Scientist: How can a binder cover an oily patch while also satisfying the acidic and basic side chains around its rim? That is the problem at this site on a DUF3846 domain-containing protein from Clostridia.

The target sequence is MIVLKKEPGKDPVLTDIDNTLEAFQKNVGGYIETVTLTEELMIVCNEEGRIQSLPYNCTVMNADFYGTILIAGIDGDEFTDVPTTTAKFFSKLVQVKGNE

The starting 80-residue minibinder is DLNPIAKLLGRLTKNNPELRREVMEVYEEGKVTMENILRLMRIILKIVARIPLSEKEFDELVDAAKSLIKLYEEVKRAAQ

In silico complex, binder last:
Amino acid sequence: MIVLKKEPGKDPVLTDIDNTLEAFQKNVGGYIETVTLTEELMIVCNEEGRIQSLPYNCTVMNADFYGTILIAGIDGDEFTDVPTTTAKFFSKLVQVKGNE
Amino acid sequence: DLNPIAKLLGRLTKNNPELRREVMEVYEEGKVTMENILRLMRIILKIVARIPLSEKEFDELVDAAKSLIKLYEEVKRAAQ
């Protein structure tokens, strides 16, 4: 599946990962937490990012994120590819460092 | 001032009754609050995912999102 991977201090990159819990955990560096932005869109992040002193990454709407995050789509109960236009949109807002 | 952004979103959603109603609800409240700014941000994300956009329309939404982010920080700071 294709996700938008945003690492602290880096530009976001479209990344192909397996649609598995193990792949999500590997990419965020621990157990995952999900934050739903809309019916189609969510962010996967490290559930203990602040506790583990992971570096600040970015702010999306009213939420601060620490460590690497993955932006993905939602289809019912399953994760899906991030919509292409949405990935482009986020990339325009967070090109180097910054808040959305 | 949320009016220019709400007018843009209203134009982009004129063929999507559900999203247009969400835009109009924020416009009718008319208040510049953190909650209303977040509602507009969420509507923008829905538009980007659901509505085909020209290059110009996409760029207008990027600019609108940047303005909302800035305004959110101003309102948050004033509330402290």
């Amino acid at each position: 599946m294709i996700v938008l991977k945003k690492e602290p201090g880096k530009d976001p990159v479209l990344t192909d990962i397996d649609n598995t819990l193990e792949a999500f955990q590997k990419n965020v560096g621990g157990y995952i937490e999900t934050v739903t932005l809309t019916e189609e869109l969510m962010i996967v992040c490290n559930e203990e990012g602040r506790i583990q002193s992971l570096p600040y990454n970015c702010t999306v709407m009213n939420a601060d994120f620490y460590g690497t995050i993955l932006i993905a789509g939602i289809d019912g109960d399953e994760f899906t590819d991030v919509p292409t236009t949405t990935a482009k949109f986020f990339s325009k807002l967070v090109q180097v460092k910054g808040n959305e | 001032d949320l009016n220019p952004i709400a007018k843009l979103l209203g134009r982009l959603t004129k063929n999507n009754p559900e999203l247009r109603r969400e835009v109009m609800e924020v416009y009718e409240e008319g208040k510049v609050t953190m909650e209303n700014i977040l509602r507009l941000m969420r509507i923008i994300l829905k538009i980007v995912a659901r509505i085909p956009l020209s290059e110009k329309e996409f760029d207008e939404l990027v600019d609108a999102a940047k303005s909302l982010i800035k305004l959110y920080e101003e309102v948050k700071r004033a509330a402290q």

Colleague: All the structures and binding effects here are computed, not measured. The binder's third helix, including positions 38 to 50, lies across target Thr38, Met61 and Phe89, beside the acidic loop residues Glu39 and Glu40. Its fourth, including positions 58 to 72, follows the target helix bearing Phe89, Lys92 and Leu93. Each round mutates the parent sequence, the best binder so far.

Scientist: The first round changes leucine 38 to arginine, leucine 45 to methionine, alanine 49 to methionine and phenylalanine 58 to tyrosine. Binder Leu45 nestles among target Leu37, Thr38, Leu41, Phe89 and Phe90. Does binding stay intact?

Colleague: No, predicted binding is badly impaired. Binder Met45 shifts toward target Met61, Arg38 makes little contact, and Tyr58 keeps only target Phe89. Packing losses probably outweigh the new contacts of binder Met49.

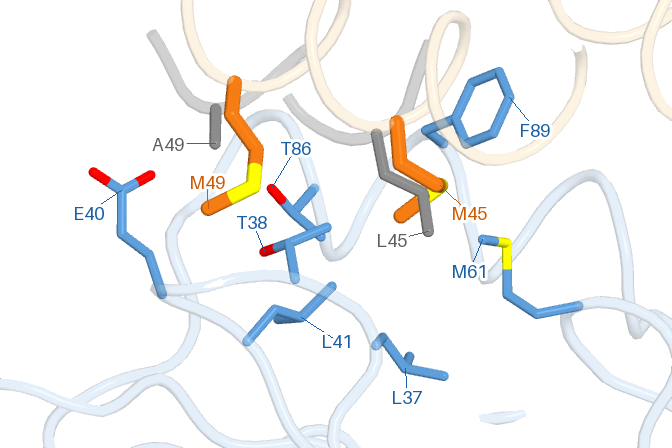
Leucine 45 to methionine and alanine 49 to methionine near target Thr38, Glu40 and Phe89, with old side chains gray, new ones orange and target residues blue. Each close-up shows one of several predicted models, with close polar atoms joined by dashes; only those that persist from model to model count as bonds in the text.

Scientist: Take leucine 45 to alanine, valine 48 to histidine, leucine 61 to tyrosine and alanine 65 to lysine. All four originals border target Phe89. Is affinity better?

Colleague: No, computed affinity is far poorer, and the binder cannot be placed reliably. Removing bulk and adding polarity around that ring may undermine the hydrophobic center.

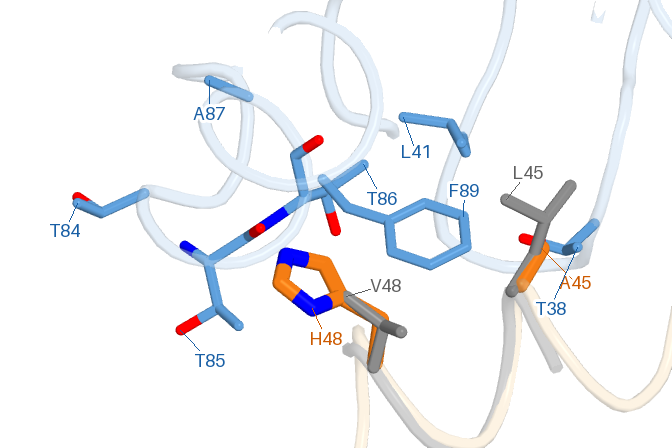
Leucine 45 to alanine and valine 48 to histidine, overlaid on the parent's pose near target Thr86 and Phe89.

Scientist: Should I expect a boost from leucine 45 to methionine, alanine 49 to leucine and arginine 50 to aspartate? The arginine forms salt bridges with target Glu39 and Glu40.

Colleague: No, expect a steep decline. The aspartate sits near target Glu40, probably turning attraction into repulsion, and the methionine misses target Phe89 and Phe90.

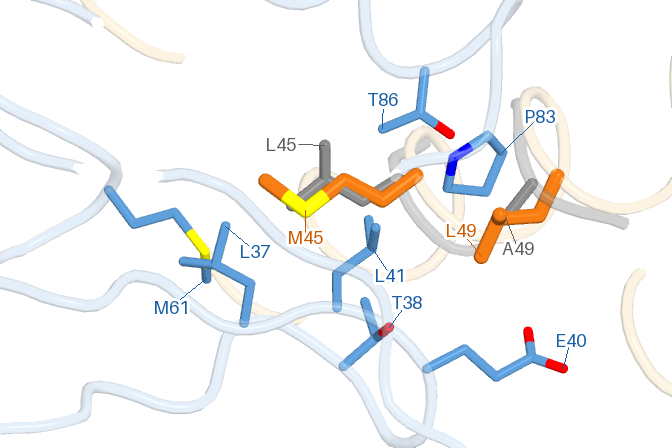
Leucine 45 to methionine and alanine 49 to leucine near target Thr38, Glu40 and Pro83.

Scientist: What is your estimate for lysine 46 to phenylalanine, arginine 50 to leucine, alanine 65 to lysine and lysine 66 to alanine? Binder Lys46 touches target Thr38, while Ala65 and Lys66 touch target Leu93.

Colleague: Much weaker binding, by this estimate. Both salt bridges disappear, and binder Lys65 brings a charge against target Phe89 and Leu93. Either could be costly.

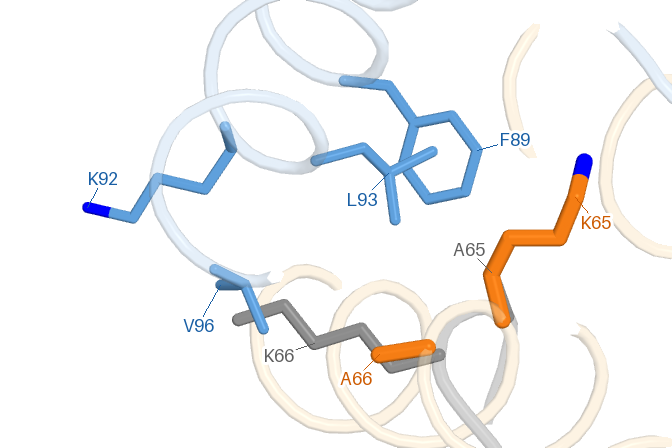
Alanine 65 to lysine and lysine 66 to alanine near target Phe89 and Leu93.

Scientist: Tell me whether arginine 50 to histidine, leucine 61 to tyrosine, alanine 65 to valine and tyrosine 72 to glutamine affect binding. The leucine only grazes target Phe89.

Colleague: They seem to: modelled binding weakens greatly. Binder Tyr61 now rests on that ring, but the histidine offers only a hydrogen bond to target Glu40, probably a poor substitute for salt bridges.

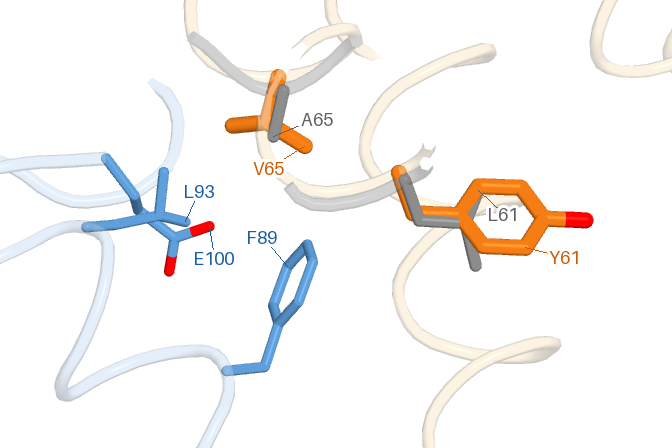
Alanine 65 to valine and leucine 61 to tyrosine near target Phe89, Leu93 and Glu100.

Scientist: What would you expect from methionine 24 to glutamine, methionine 34 to glutamate and isoleucine 69 to serine? Only the isoleucine has a steady partner, target Glu100.

Colleague: Probably nothing. Predicted binding is about the same, so the parent sequence stays. The serine hardly reaches that glutamate and the others remain off the interface, suggesting little is at stake.

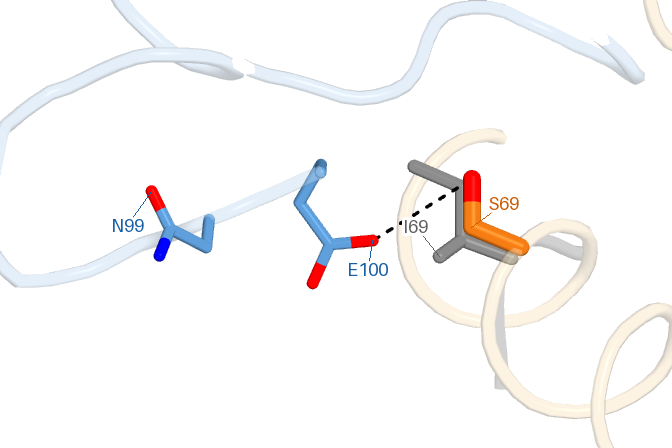
Isoleucine 69 to serine near target Asn99 and Glu100.

Scientist: Do arginine 42 to glutamine, leucine 45 to isoleucine and phenylalanine 58 to methionine leave binding intact? The arginine hydrogen-bonds to target Leu37's backbone, and the phenylalanine spans target Thr85 to Lys92.

Colleague: No, they impair predicted binding. Glutamine keeps the hydrogen bond, but isoleucine loses target Leu37, Leu41 and Phe89, and methionine loses target Thr85. Shape seems to matter even among hydrophobic residues.

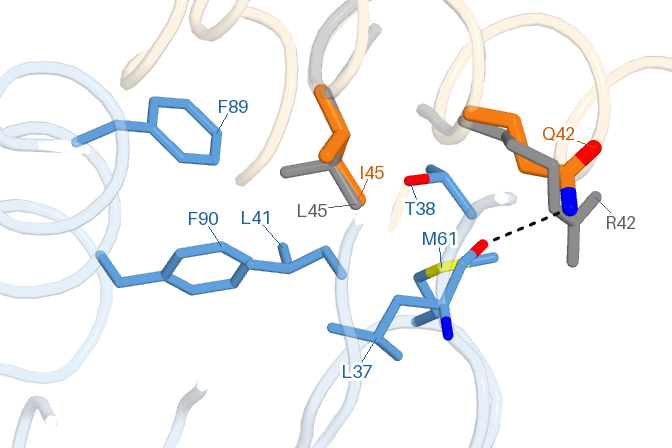
Leucine 45 to isoleucine and arginine 42 to glutamine near target Leu37, Met61 and Phe90.

Scientist: Do valine 48 to alanine, alanine 49 to glutamine and alanine 65 to valine give better affinity? Binder Val48 covers target Thr85, Thr86 and Phe89.

Colleague: No, far poorer predicted affinity. Glutamine hydrogen-bonds to target Thr38, but the shortened residue 48 uncovers target Thr85 and Thr86, and binder Leu45 loses contacts too, probably loosening the center.

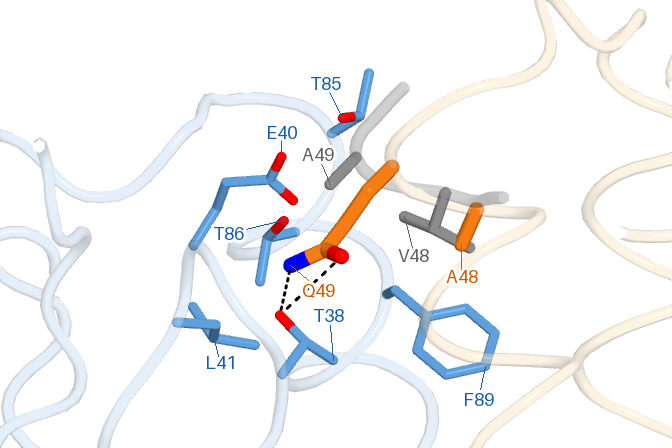
Alanine 49 to glutamine and valine 48 to alanine near target Thr38, Thr85 and Phe89.

Scientist: Should leucine 38 to methionine, methionine 41 to tyrosine and valine 62 to tryptophan boost binding? The first two touch target Met61; the valine touches target Phe89 and Lys92.

Colleague: No, expect a large decline. Tryptophan adds target Leu93, but binder Arg42 lets go of target Leu37 and Met61. The bulky rings may disturb how the helices sit.

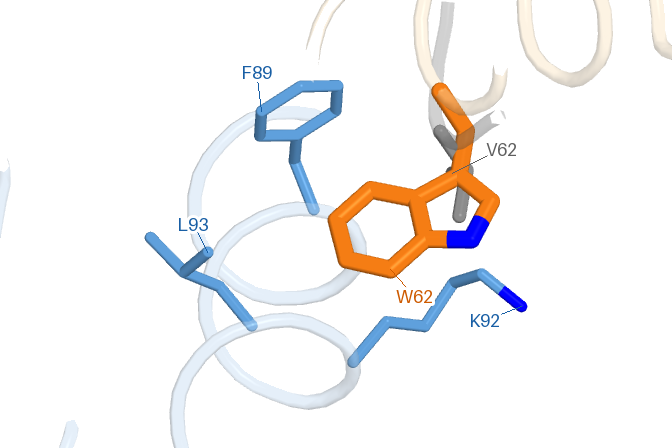
Valine 62 to tryptophan near target Phe89, Lys92 and Leu93.

Scientist: How would you rate leucine 38 to aspartate, arginine 42 to aspartate, leucine 45 to lysine and lysine 66 to methionine? The first two originals lie against target Met61.

Colleague: Binding weakens sharply, by this estimate. Neither aspartate holds a contact. Binder Lys45 hydrogen-bonds to target Leu37's backbone but leaves the phenylalanines, probably because charge suits that oily pocket poorly.

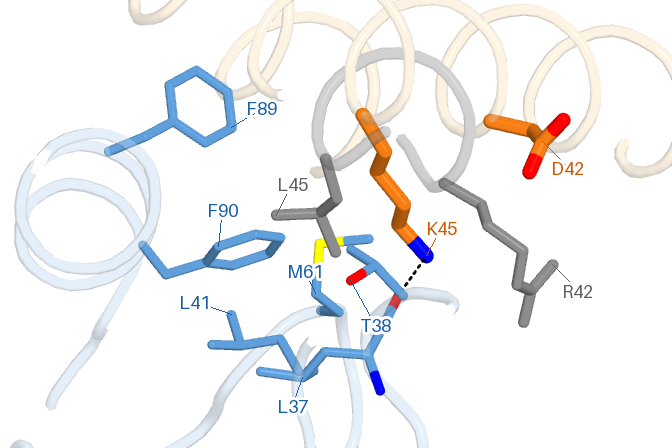
Leucine 45 to lysine and arginine 42 to aspartate near target Leu37, Met61 and Phe89.

Scientist: Tell me whether valine 62 to arginine, alanine 65 to valine and lysine 66 to glycine matter. Together the originals cover target Phe89, Lys92 and Leu93.

Colleague: They seem to: computed binding is much weaker. Arginine approaches target Lys92, where like charges probably repel, and glycine gives up its contact and may destabilize the helix.

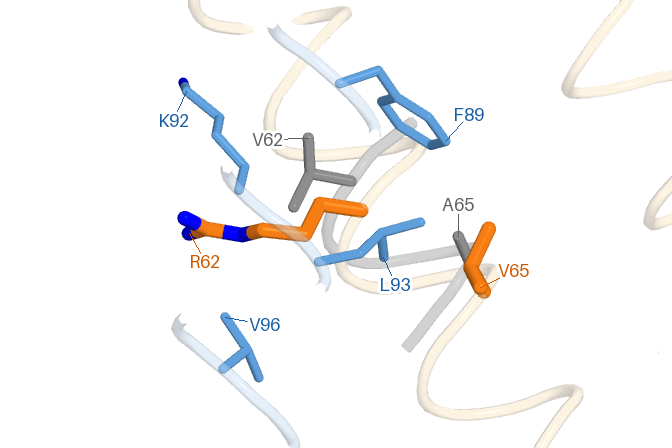
Valine 62 to arginine and alanine 65 to valine near target Lys92, Leu93 and Val96.

Scientist: What should methionine 41 to alanine, lysine 46 to serine, valine 62 to isoleucine and isoleucine 69 to phenylalanine do to binding? The methionine touches target Met61, and the lysine target Thr38.

Colleague: Weaken it greatly, the prediction says. Alanine loses target Met61 and serine only skims target Thr38. The larger residues' new contacts, with target Leu93 and Asn99, apparently cannot compensate.

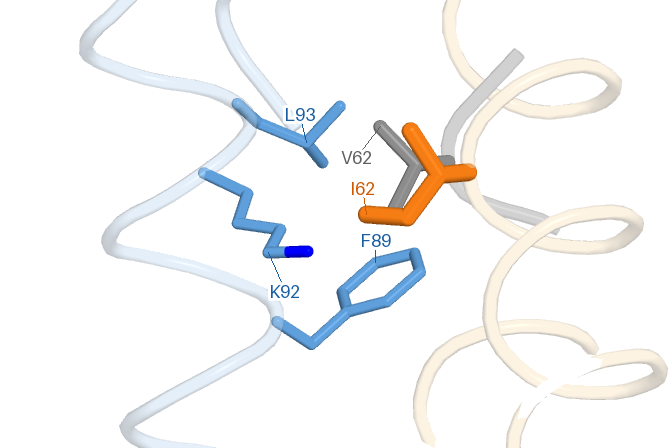
Valine 62 to isoleucine near target Phe89, Lys92 and Leu93.

Scientist: Does binding survive leucine 38 to glutamine, leucine 45 to methionine, alanine 49 to valine and leucine 61 to tryptophan? Binder Leu38 leans on target Met61 and Asn62.

Colleague: It is predicted to suffer badly. Glutamine scarcely reaches that loop, and methionine keeps only target Phe89 and Phe90. Leucine at 45 may be better shaped to bridge the target's strand and helix.

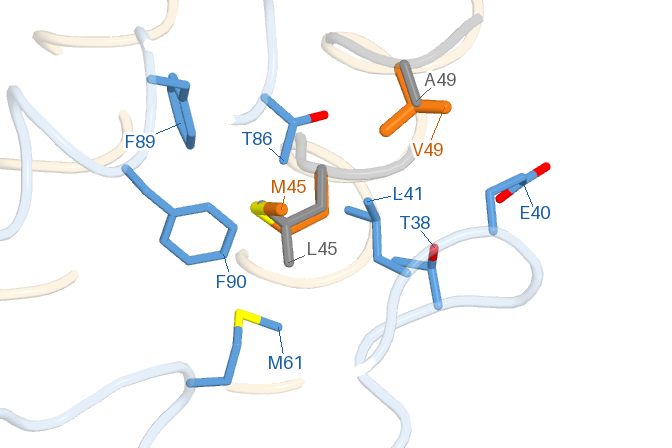
Leucine 45 to methionine and alanine 49 to valine near target Leu41, Phe89 and Phe90.

Scientist: Is affinity better with lysine 46 to glutamate, leucine 61 to phenylalanine, alanine 65 to glutamate and lysine 66 to glutamine? The lysines touch target Thr38 and Leu93, respectively.

Colleague: No, modelled affinity is poorer. Binder Glu46 lies near target Glu40, and Glu65 against target Phe89 and Leu93. Neither acidic nor oily surroundings are likely to welcome a carboxylate.

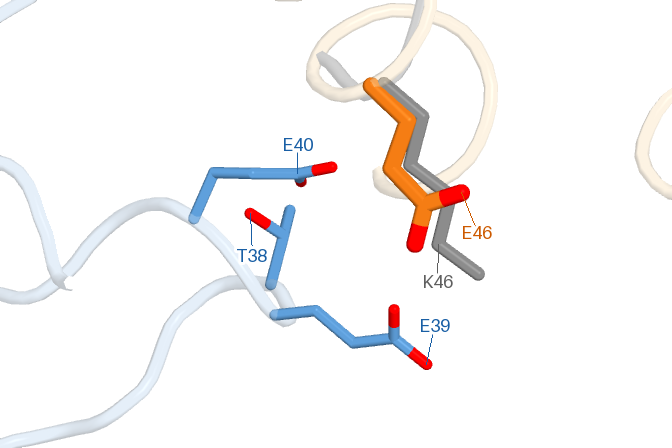
Lysine 46 to glutamate near target Thr38, Glu39 and Glu40.

Scientist: Should I expect a boost from lysine 46 to arginine, alanine 65 to tyrosine and alanine 79 to asparagine? The lysine touches target Thr38, binder Ala65 touches target Phe89 and Leu93, and Ala79 has no steady partner.

Colleague: Yes, a boost is predicted, and this becomes the parent sequence. Arginine adds a salt bridge to target Glu39, tyrosine lays a ring against alanine's former partners, and asparagine stays clear. Charge pairing and fuller packing may both contribute.

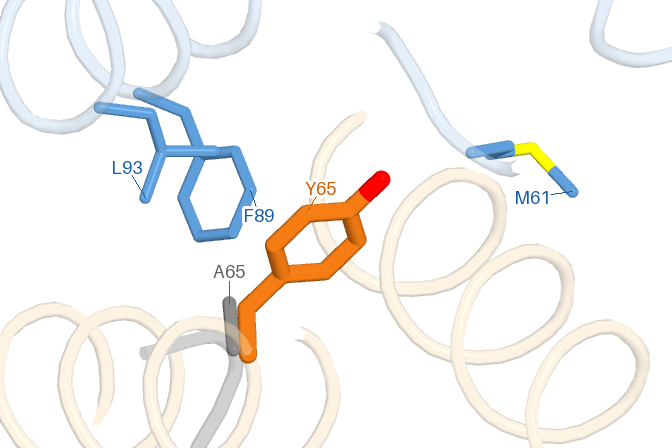
Alanine 65 to tyrosine near target Met61, Phe89 and Leu93.

Scientist: From that parent, what is your estimate for leucine 38 to isoleucine, methionine 41 to leucine, arginine 46 to asparagine and lysine 66 to methionine? That removes the arginine paired with target Glu39.

Colleague: Binding is preserved, by this estimate, and the parent sequence stays. Asparagine hydrogen-bonds to target Thr38, binder Arg42 takes over the salt bridge, and Met66 extends to target Val96 and Lys97. Gains and losses plausibly cancel.

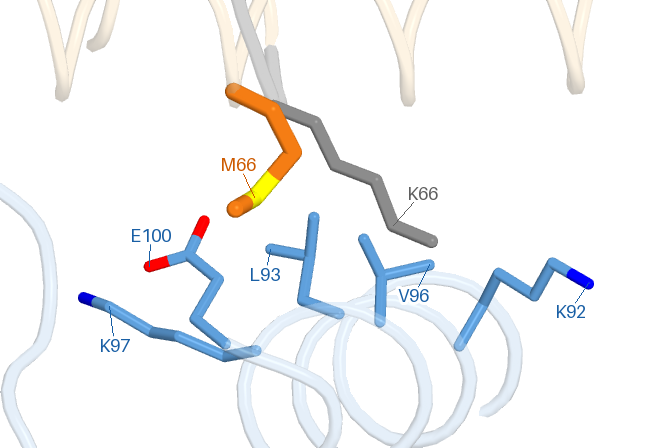
Lysine 66 to methionine near target Leu93, Val96 and Lys97.

Scientist: Tell me whether leucine 38 to isoleucine, arginine 42 to tryptophan, valine 48 to glycine and tyrosine 72 to serine affect binding. The valine covers target Thr85, Thr86 and Phe89.

Colleague: They seem to: predicted binding falls steeply. Tryptophan still touches target Met61, but glycine retains just a backbone hydrogen bond to target Thr85. As with alanine there, lost packing is a likely cause.

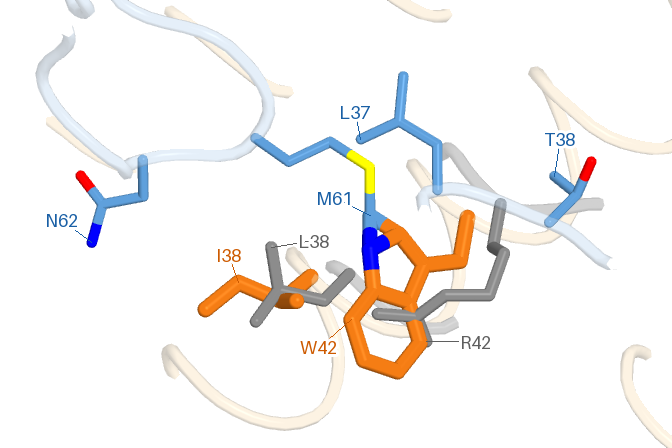
Arginine 42 to tryptophan and leucine 38 to isoleucine near target Leu37, Met61 and Asn62.

Scientist: What would leucine 38 to methionine, arginine 42 to threonine, alanine 49 to proline and isoleucine 69 to serine do to binding? The first two touch target Met61, the alanine brushes target Thr86, and the isoleucine now lacks a steady partner.

Colleague: Probably strengthen it, as modelled, so this becomes the parent sequence. Proline meets target Pro83, serine hydrogen-bonds to target Asn62, and binder Tyr65 gains packing and a hydrogen bond to target Met61's backbone. These may outweigh the arginine's lost contacts. Serine 69 also appears in an earlier neutral round, so any benefit may depend on context.

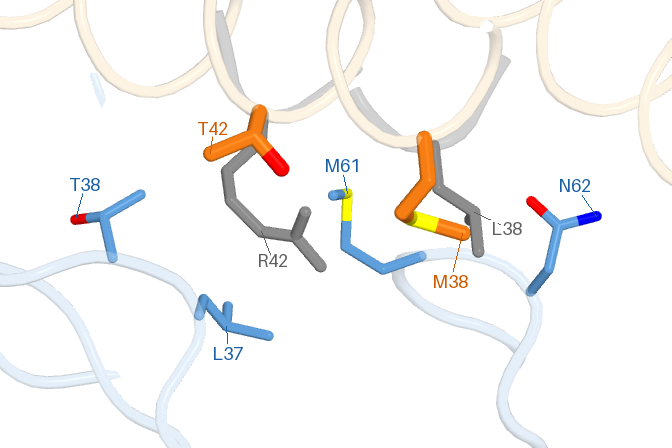
Arginine 42 to threonine and leucine 38 to methionine near target Leu37, Met61 and Asn62.

Scientist: Do leucine 45 to isoleucine, valine 62 to alanine and tyrosine 65 to phenylalanine leave binding intact? All three originals touch target Phe89.

Colleague: No, they impair predicted binding. Isoleucine and alanine both lose that ring, and phenylalanine lacks the hydroxyl that bonds to target Met61's backbone. Each loss could contribute.

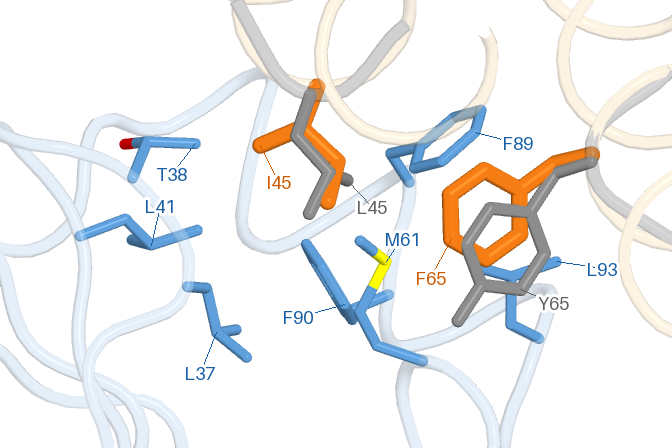
Leucine 45 to isoleucine and tyrosine 65 to phenylalanine near target Met61, Phe89 and Leu93.

Scientist: Which design is best overall?

Colleague: The parent sequence from round eighteen, which also carries round fifteen's mutations. It is predicted to bind far better than the start, with a confidently modelled interface.

Its sequence is DLNPIAKLLGRLTKNNPELRREVMEVYEEGKVTMENIMRLMTIILRIVPRIPLSEKEFDELVDAYKSLSKLYEEVKRANQ

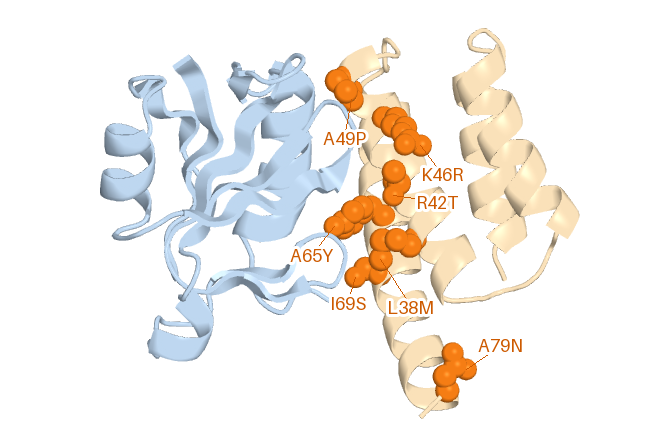
The final complex, with the target pale blue, the binder pale orange and side chains that differ from the start as orange spheres.

Scientist: What does this target want from a binder?

Colleague: The predictions favor close hydrophobic packing around target Phe89, from binder Ile44, Leu45, Val48, Phe58 and Val62. Tyrosine at 65 adds both a ring and a hydrogen bond to target Met61, which binder Met38 and Met41 also cover. At the rim, they favor arginines at 46 and 50 facing target Glu39 and Glu40, proline at 49 against target Pro83, and polar partners for target Asn62, such as binder Ser69 and Glu73.

Because the mutations come in groups, individual roles remain inferences. Still, the predictions argue against replacing binder Leu45 or Arg50, shrinking Val48, putting acids beside the target's acidic loop, or placing charges at binder positions 45, 62 and 65.